An arginine sits on a loop of our target, a DUF1659 domain-containing protein from Clostridium. On one side of it runs a strand bearing a phenylalanine, and on the other lies a helix with a hydrophobic face.

Here is the target: MIIDNLKSLSLTIEIENGVNSKGEKIFKKRTFSGIRLDAPYENIYNVADAISEILETETGEFLLNKTISIEKTLDEE

And here is our starting minibinder, 78 residues long: SEFSKIALAIYSVFVPPGDDEEEEEDDEELLRLFKRFVERHESKVDSPSELSFIRAVKNAKTASEFFSALRSFARQLQ

The predicted pose of the binder on its target:
């Protein structure tokens, strides 16, 4: 059978980075790696929100990046 | 108590449970951000454990020292 394994988590915070020539807001992405695989989503959000409040610049979306491996087991069932 | 809630969330999200020394490229930025976090909250706390934790973070020179301070603080709150 085919199984998956969560390998890593990282948090991306969108941060305002000026405006383009059309006046549209530009965002850069700041990614924090090394998130514990067992961290509850509520705690990840609360940390992202705290970082957003510490930053002097307005933030956009909080994105959680997951890397998952897939493999075929020796077990036929 | 809001300070402790956020500090415990930071611990649960970023601090490894053991002494595994995984190097992260953004560890120094995390230290800088959370030094700012403790500075913003310093005037709002008067618990000895919170004040000791704040002092440890303000004196930390590395992300490893910051993680140690978080680990110690989390143990005190259990």
């Amino acid at each position: 059978m085919i199984i998956d394994n969560l390998k890593s988590l990282s948090l991306t915070i969108e941060i305002e980075n000026g405006v383009n020539s059309k006046g549209e807001k530009i965002f850069k992405k700041r990614t924090f790696s090394g998130i514990r695989l067992d961290a509850p989503y509520e705690n990840i959000y609360n940390v992202a929100d705290a970082i957003s409040e510490i930053l002097e610049t307005e933030t956009g979306e909080f994105l959680l990046n997951k890397t998952i491996s897939i493999e075929k087991t020796l077990d036929e069932e | 108590s809001e300070f402790s809630k956020i500090a415990l969330a930071i611990y649960s999200v970023f601090v490894p449970p053991g002494d595994d020394e995984e190097e992260e490229e953004d560890d120094e930025e995390l230290l800088r951000l959370f030094k700012r976090f403790v500075e913003r909250h310093e005037s709002k706390v008067d618990s000895p454990s919170e004040l000791s934790f704040i002092r440890a973070v303000k004196n930390a020179k590395t992300a490893s020292e910051f993680f140690s301070a978080l680990r110690s603080f989390a143990r005190q709150l259990q």

That arginine is the target's Arg36, and the binder approaches the site with two helices and the loop between them. Every structure and outcome here is a computed prediction, so experiments might tell a different story.

## Trial 1: V13L

V13L is expected to weaken binding greatly. Val13, at the end of the binder's first helix, nestles against target Ile35, Asn43, Ile44 and Val47, and shares a backbone hydrogen bond with Arg36. With leucine, no reliable complex emerges. Perhaps the longer side chain fits poorly, but we have no contacts to check.

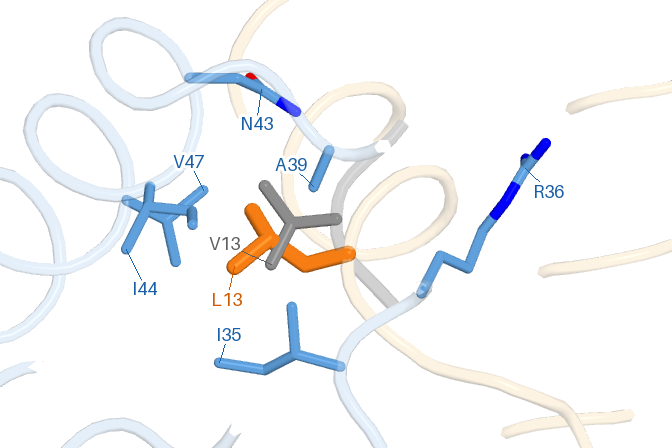
V13L, with the old side chain gray, the new one orange, and target residues including Ile35, Asn43 and Val47 blue. Dashes in these pictures mark polar contacts in a single prediction; the text goes by what most predictions agree on, which may be fewer bonds.

## Trial 2: V15I

The V15I variant is a keeper, predicted to bind better. In the binder's loop, valine makes a backbone hydrogen bond to target Arg36. Isoleucine instead pairs backbones with target Gly34 and lies along Gly34, Ile35 and Arg36. Its extra carbon probably helps the two loops fit together, and we carry it forward.

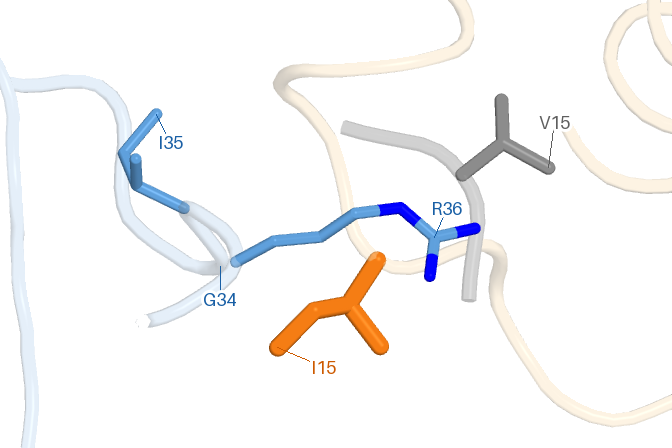
V15I beside target Gly34, Ile35 and Arg36.

## Trial 3: V13A

Once V13A is in the sequence, predicted affinity is much lower. Alanine retains the backbone bond to target Arg36 but gives up all of valine's packing, plausibly leaving a gap. The binder also loses hydrogen bonds to target Asn43 and Ile54.

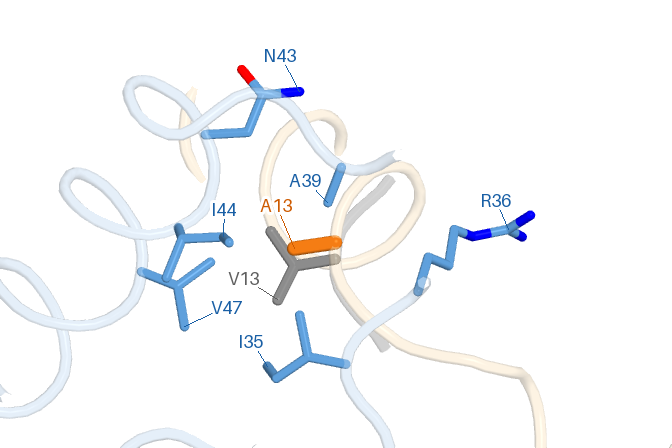
V13A among target Ile35, Asn43, Ile44 and Val47.

## Trial 4: S12E, V13Y, D26L

Together, S12E, V13Y and D26L are expected to weaken binding severely. They replace a serine hydrogen-bonded to target Asn43, the well-packed valine, and an aspartate paired with target Arg30. The binder can no longer be placed with confidence. Tyrosine's bulk is a suspect, though we cannot separate the three mutations.

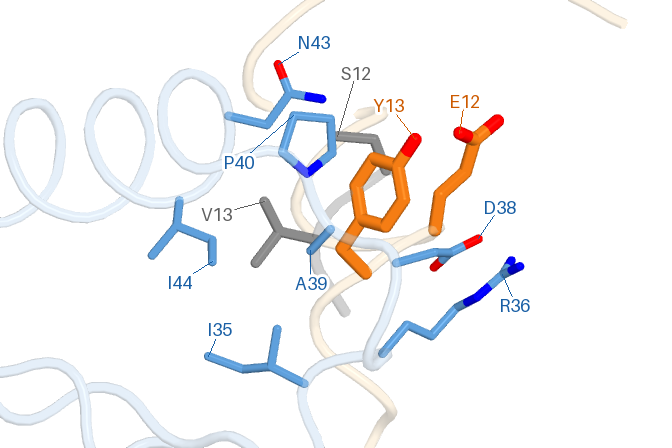
V13Y and S12E near target Ile35, Arg36 and Asn43.

## Trial 5: V13A, D26S, D27L

The variant with V13A, D26S and D27L is one to keep, with better modelled binding. Ala13 holds the backbone bond to target Arg36 and this time touches Val47. On the binder's second helix, Ser26 trades the salt bridge with target Arg30 for packing against Phe32 and Ser33, plus a hydrogen bond to the Ser33 backbone. The binder's Leu27 makes no lasting contact, while its Ile6 gains target Ala50 and Ile54.

Notice that V13A alone does badly. One or both companions apparently compensate, perhaps by letting the binder settle differently. All three go forward.

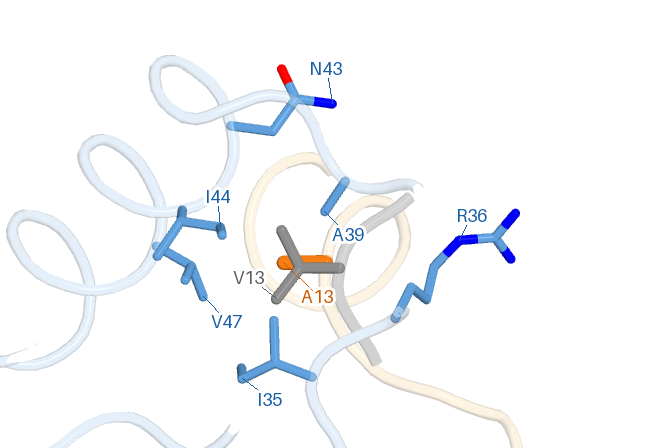
V13A with target Ile35, Arg36, Asn43 and Val47.

## Trial 6: R40K

With R40K in place, computed affinity falls. Arg40, on the binder's second helix, rests against target Glu56, forms a salt bridge with it and hydrogen-bonds to the Ile54 backbone. Lysine only grazes Glu56. The charge is the same, so arginine's reach and extra hydrogen-bond donors seem to matter.

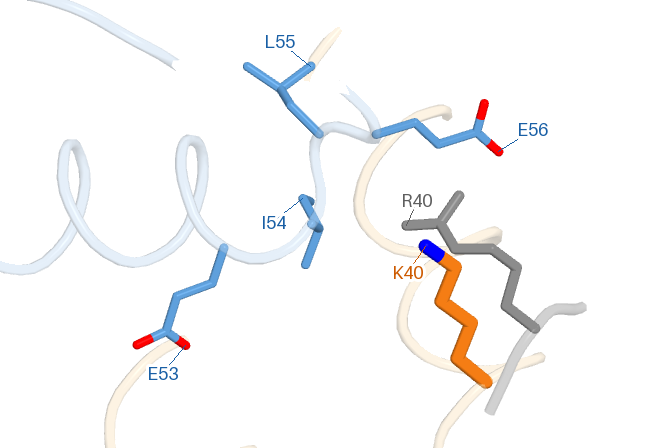
R40K near target Ile54 and Glu56.

## Trial 7: I10V, S12A, R40K

Combining I10V, S12A and R40K is expected to weaken binding. In the binder's first helix, Val10 meets target Val47 more fully and Ala12 gains a backbone bond to target Arg36, but three neighbours lose hydrophobic contacts. Binder Lys40 preserves the salt bridge here, though not the bond to target Ile54. Either loss could contribute.

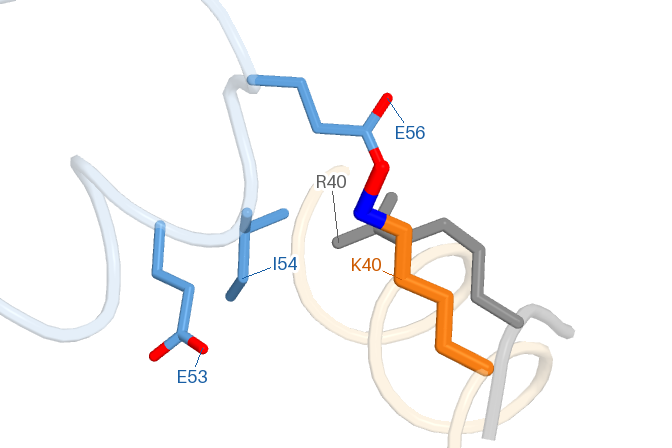
R40K near target Glu53, Ile54 and Glu56, with the old binder laid onto the new pose.

## Trial 8: I6T

The I6T variant is one to drop, predicted to bind worse. From the binder's first helix, isoleucine spans target Ala50 and Ile54, whereas threonine reaches only Ala50. A shorter, polar side chain probably covers this greasy patch less well.

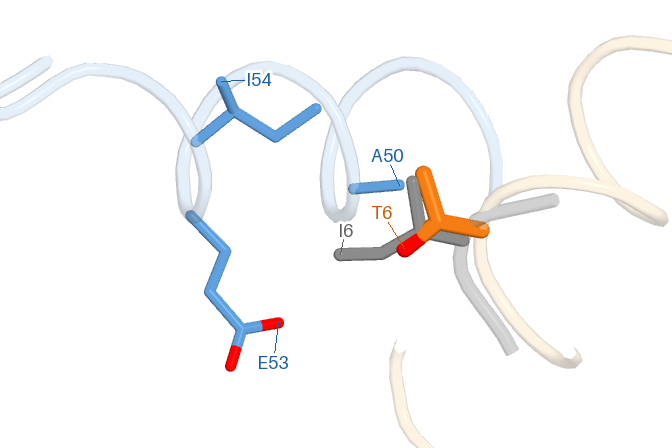
I6T facing target Ala50, Glu53 and Ile54.

## Trial 9: S12W, F14H, R40K

Once S12W, F14H and R40K are in, modelled affinity drops steeply. Phe14, in the binder's loop, sits among target Phe32, Ile35, Val47 and Ile51. The more polar histidine leaves that cluster for target Gly34 and the Ser33 backbone. Binder Trp12 merely brushes target Arg36, and binder Lys40 finds no stable partner. Losing the hydrophobic anchor looks costly, but F14H is not isolated here.

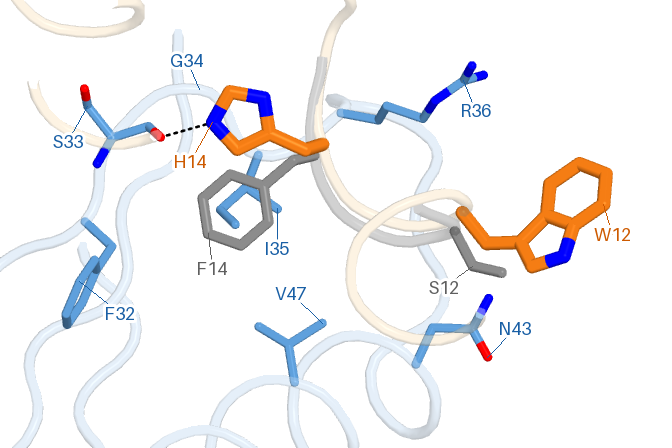
F14H and S12W with target Phe32, Ser33, Gly34, Arg36 and Val47.

## Trial 10: A9S

A9S is expected to weaken binding. Both residues touch target Val47 from the binder's first helix, but serine brings a hydroxyl to a nonpolar surface, which may be unfavorable. Elsewhere, binder Phe14 loses target Ile51, and binder Leu33 loses target Ile54.

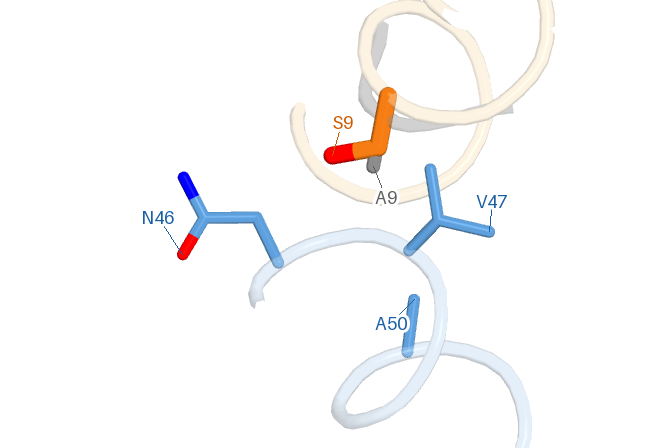
A9S beside target Asn46, Val47 and Ala50.

## Trial 11: K5R, A13L, L33S

We drop the variant with K5R, A13L and L33S, as its predicted binding is far worse. Binder Arg5 gains a salt bridge to target Glu53, and Leu13 adds contacts with target Ile35 and Ile44. However, where binder Leu33 covers target Phe32, Ile54 and Leu55, serine retains only Ile54. The binder's loop also loses its hold on target Ile35 and Val47. The lost packing seems to outweigh the gains.

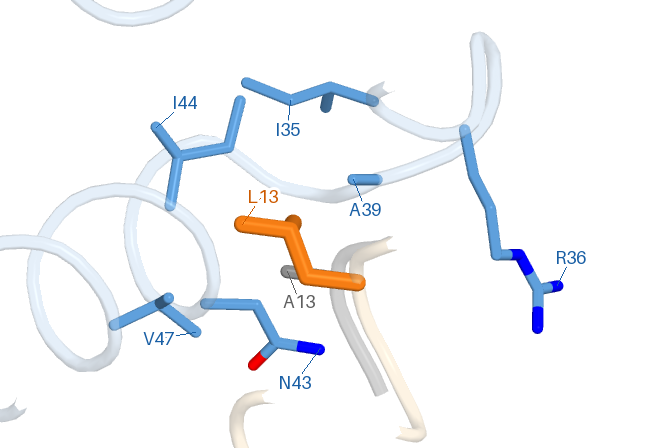
A13L among target Ile35, Ile44 and Val47.

## Trial 12: E29D

With E29D in the sequence, predicted affinity is about the same. The shorter acid, on the binder's second helix, stops touching target Phe32 but still pairs with Arg30, which may be enough. The best design so far keeps its glutamate.

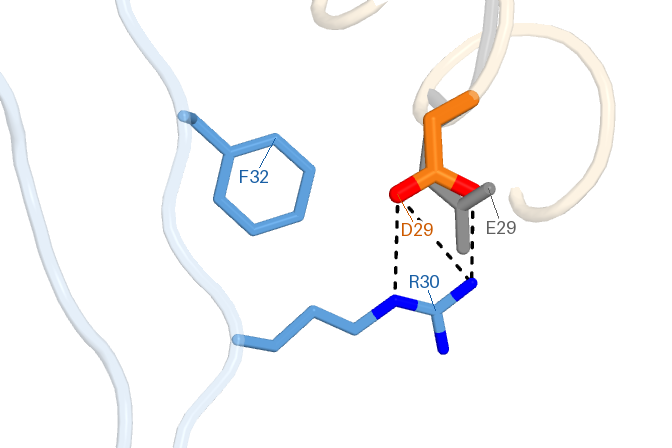
E29D beside target Arg30 and Phe32.

## Trial 13: G18K

G18K is expected to leave binding roughly as is. Neither residue at this binder loop position engages the target steadily. Contacts shift around target Ser33, Gly34 and Arg36 with no clear net benefit, so glycine stays.

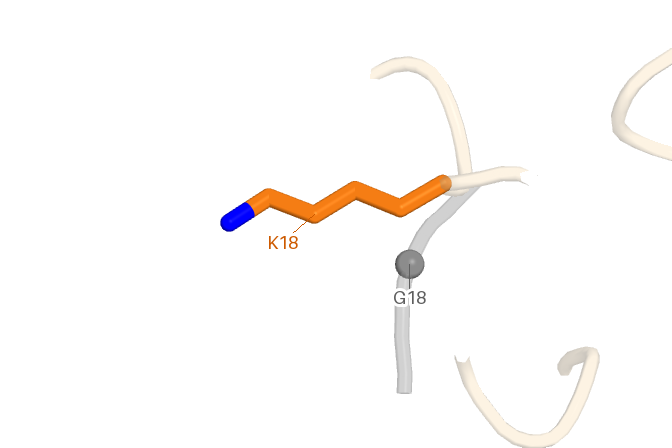
G18K, with no target residue close enough to draw.

## Trial 14: F37W

The F37W variant is a keeper, computed to bind better. On the binder's second helix, phenylalanine touches target Ile54, while tryptophan's larger ring extends to Glu56 as well. Binder Tyr11, Ser12 and Phe14 also gain backbone hydrogen bonds to target Arg36. These gains plausibly outweigh some packing lost by binder Leu33 and Arg40, and we carry tryptophan forward.

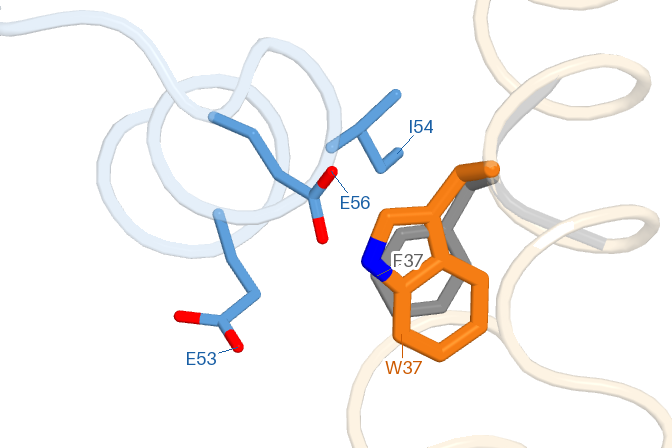
F37W next to target Glu53, Ile54 and Glu56.

## Trial 15: L30W

Once L30W is in, modelled affinity is far lower. Leucine, on the binder's second helix, touches only target Ile51; tryptophan adds Phe32, Val47, Ala50 and Ile54. Yet binder Ile10 and Ala13 lose target Val47, and binder Phe14 loses target Ile51. The big ring appears to win its contacts by displacing its neighbours.

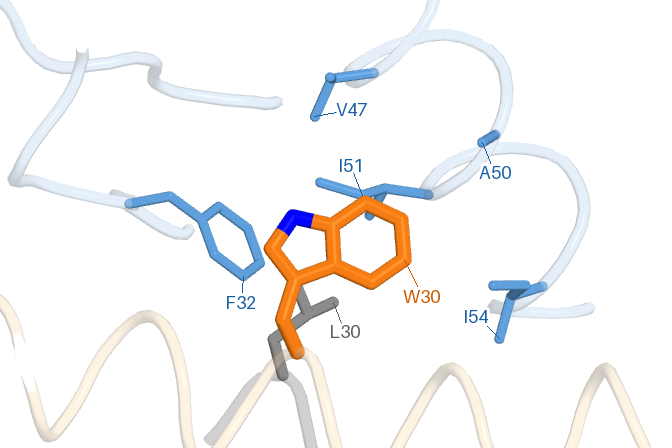
L30W among target Phe32, Val47, Ala50, Ile51 and Ile54.

## Trial 16: A13R, I15E, R40K

A13R, I15E and R40K together are expected to weaken binding sharply. Binder Arg13 keeps alanine's contacts and adds target Asn43. Binder Glu15 retains its backbone bond but loses packing against target Gly34 and Ile35, and Lys40 again lacks the bond to target Ile54. Two new charges beside hydrophobic surface may be costly, though no single mutation can take the blame.

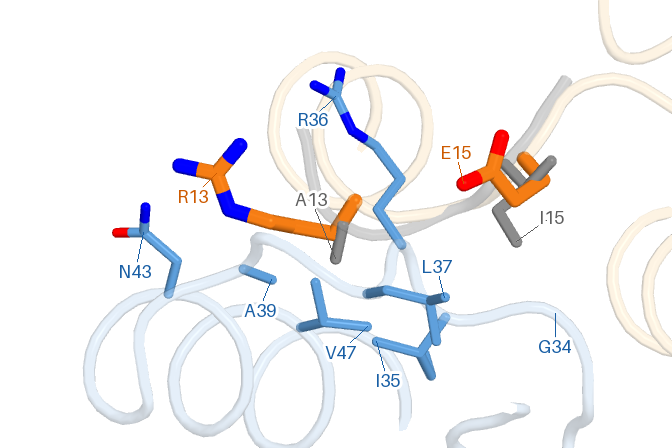
A13R and I15E near target Gly34, Ile35, Arg36, Asn43 and Val47.

## What this target wants

The best design overall comes from trial 14. It carries V13A, V15I, D26S, D27L and F37W, and is predicted to bind far better than the start, with a confidently modelled interface.

Here is its sequence: SEFSKIALAIYSAFIPPGDDEEEEESLEELLRLFKRWVERHESKVDSPSELSFIRAVKNAKTASEFFSALRSFARQLQ

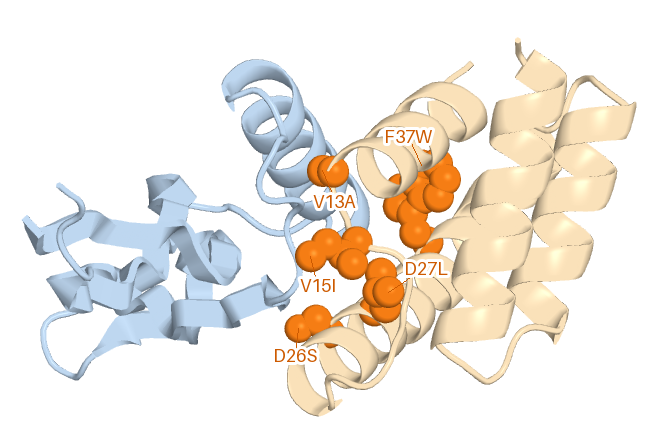
The whole final complex, with the target pale blue, the binder pale orange, and side chains that differ from the start as orange spheres.

The predictions favor a closely fitted hydrophobic centre, with binder Phe14 among target Phe32, Ile35, Val47 and Ile51, and binder Ile6, Ala9, Leu30 and Leu33 along the target's helix. At the target's loop, they favor backbone hydrogen bonds to Gly34 and Arg36, with isoleucine at binder position 15. Binder position 13 does best small: valine originally, or alanine when accompanied by Ser26 and Leu27.

Near target Ile54 and Glu56, they favor a broad aromatic ring at binder position 37 and arginine over lysine at 40. Binder positions 18 and 29 tolerate the mutations tried. What they discourage is polar side chains on the hydrophobic face, and extra bulk at binder positions 13 and 30, even when it brings new contacts.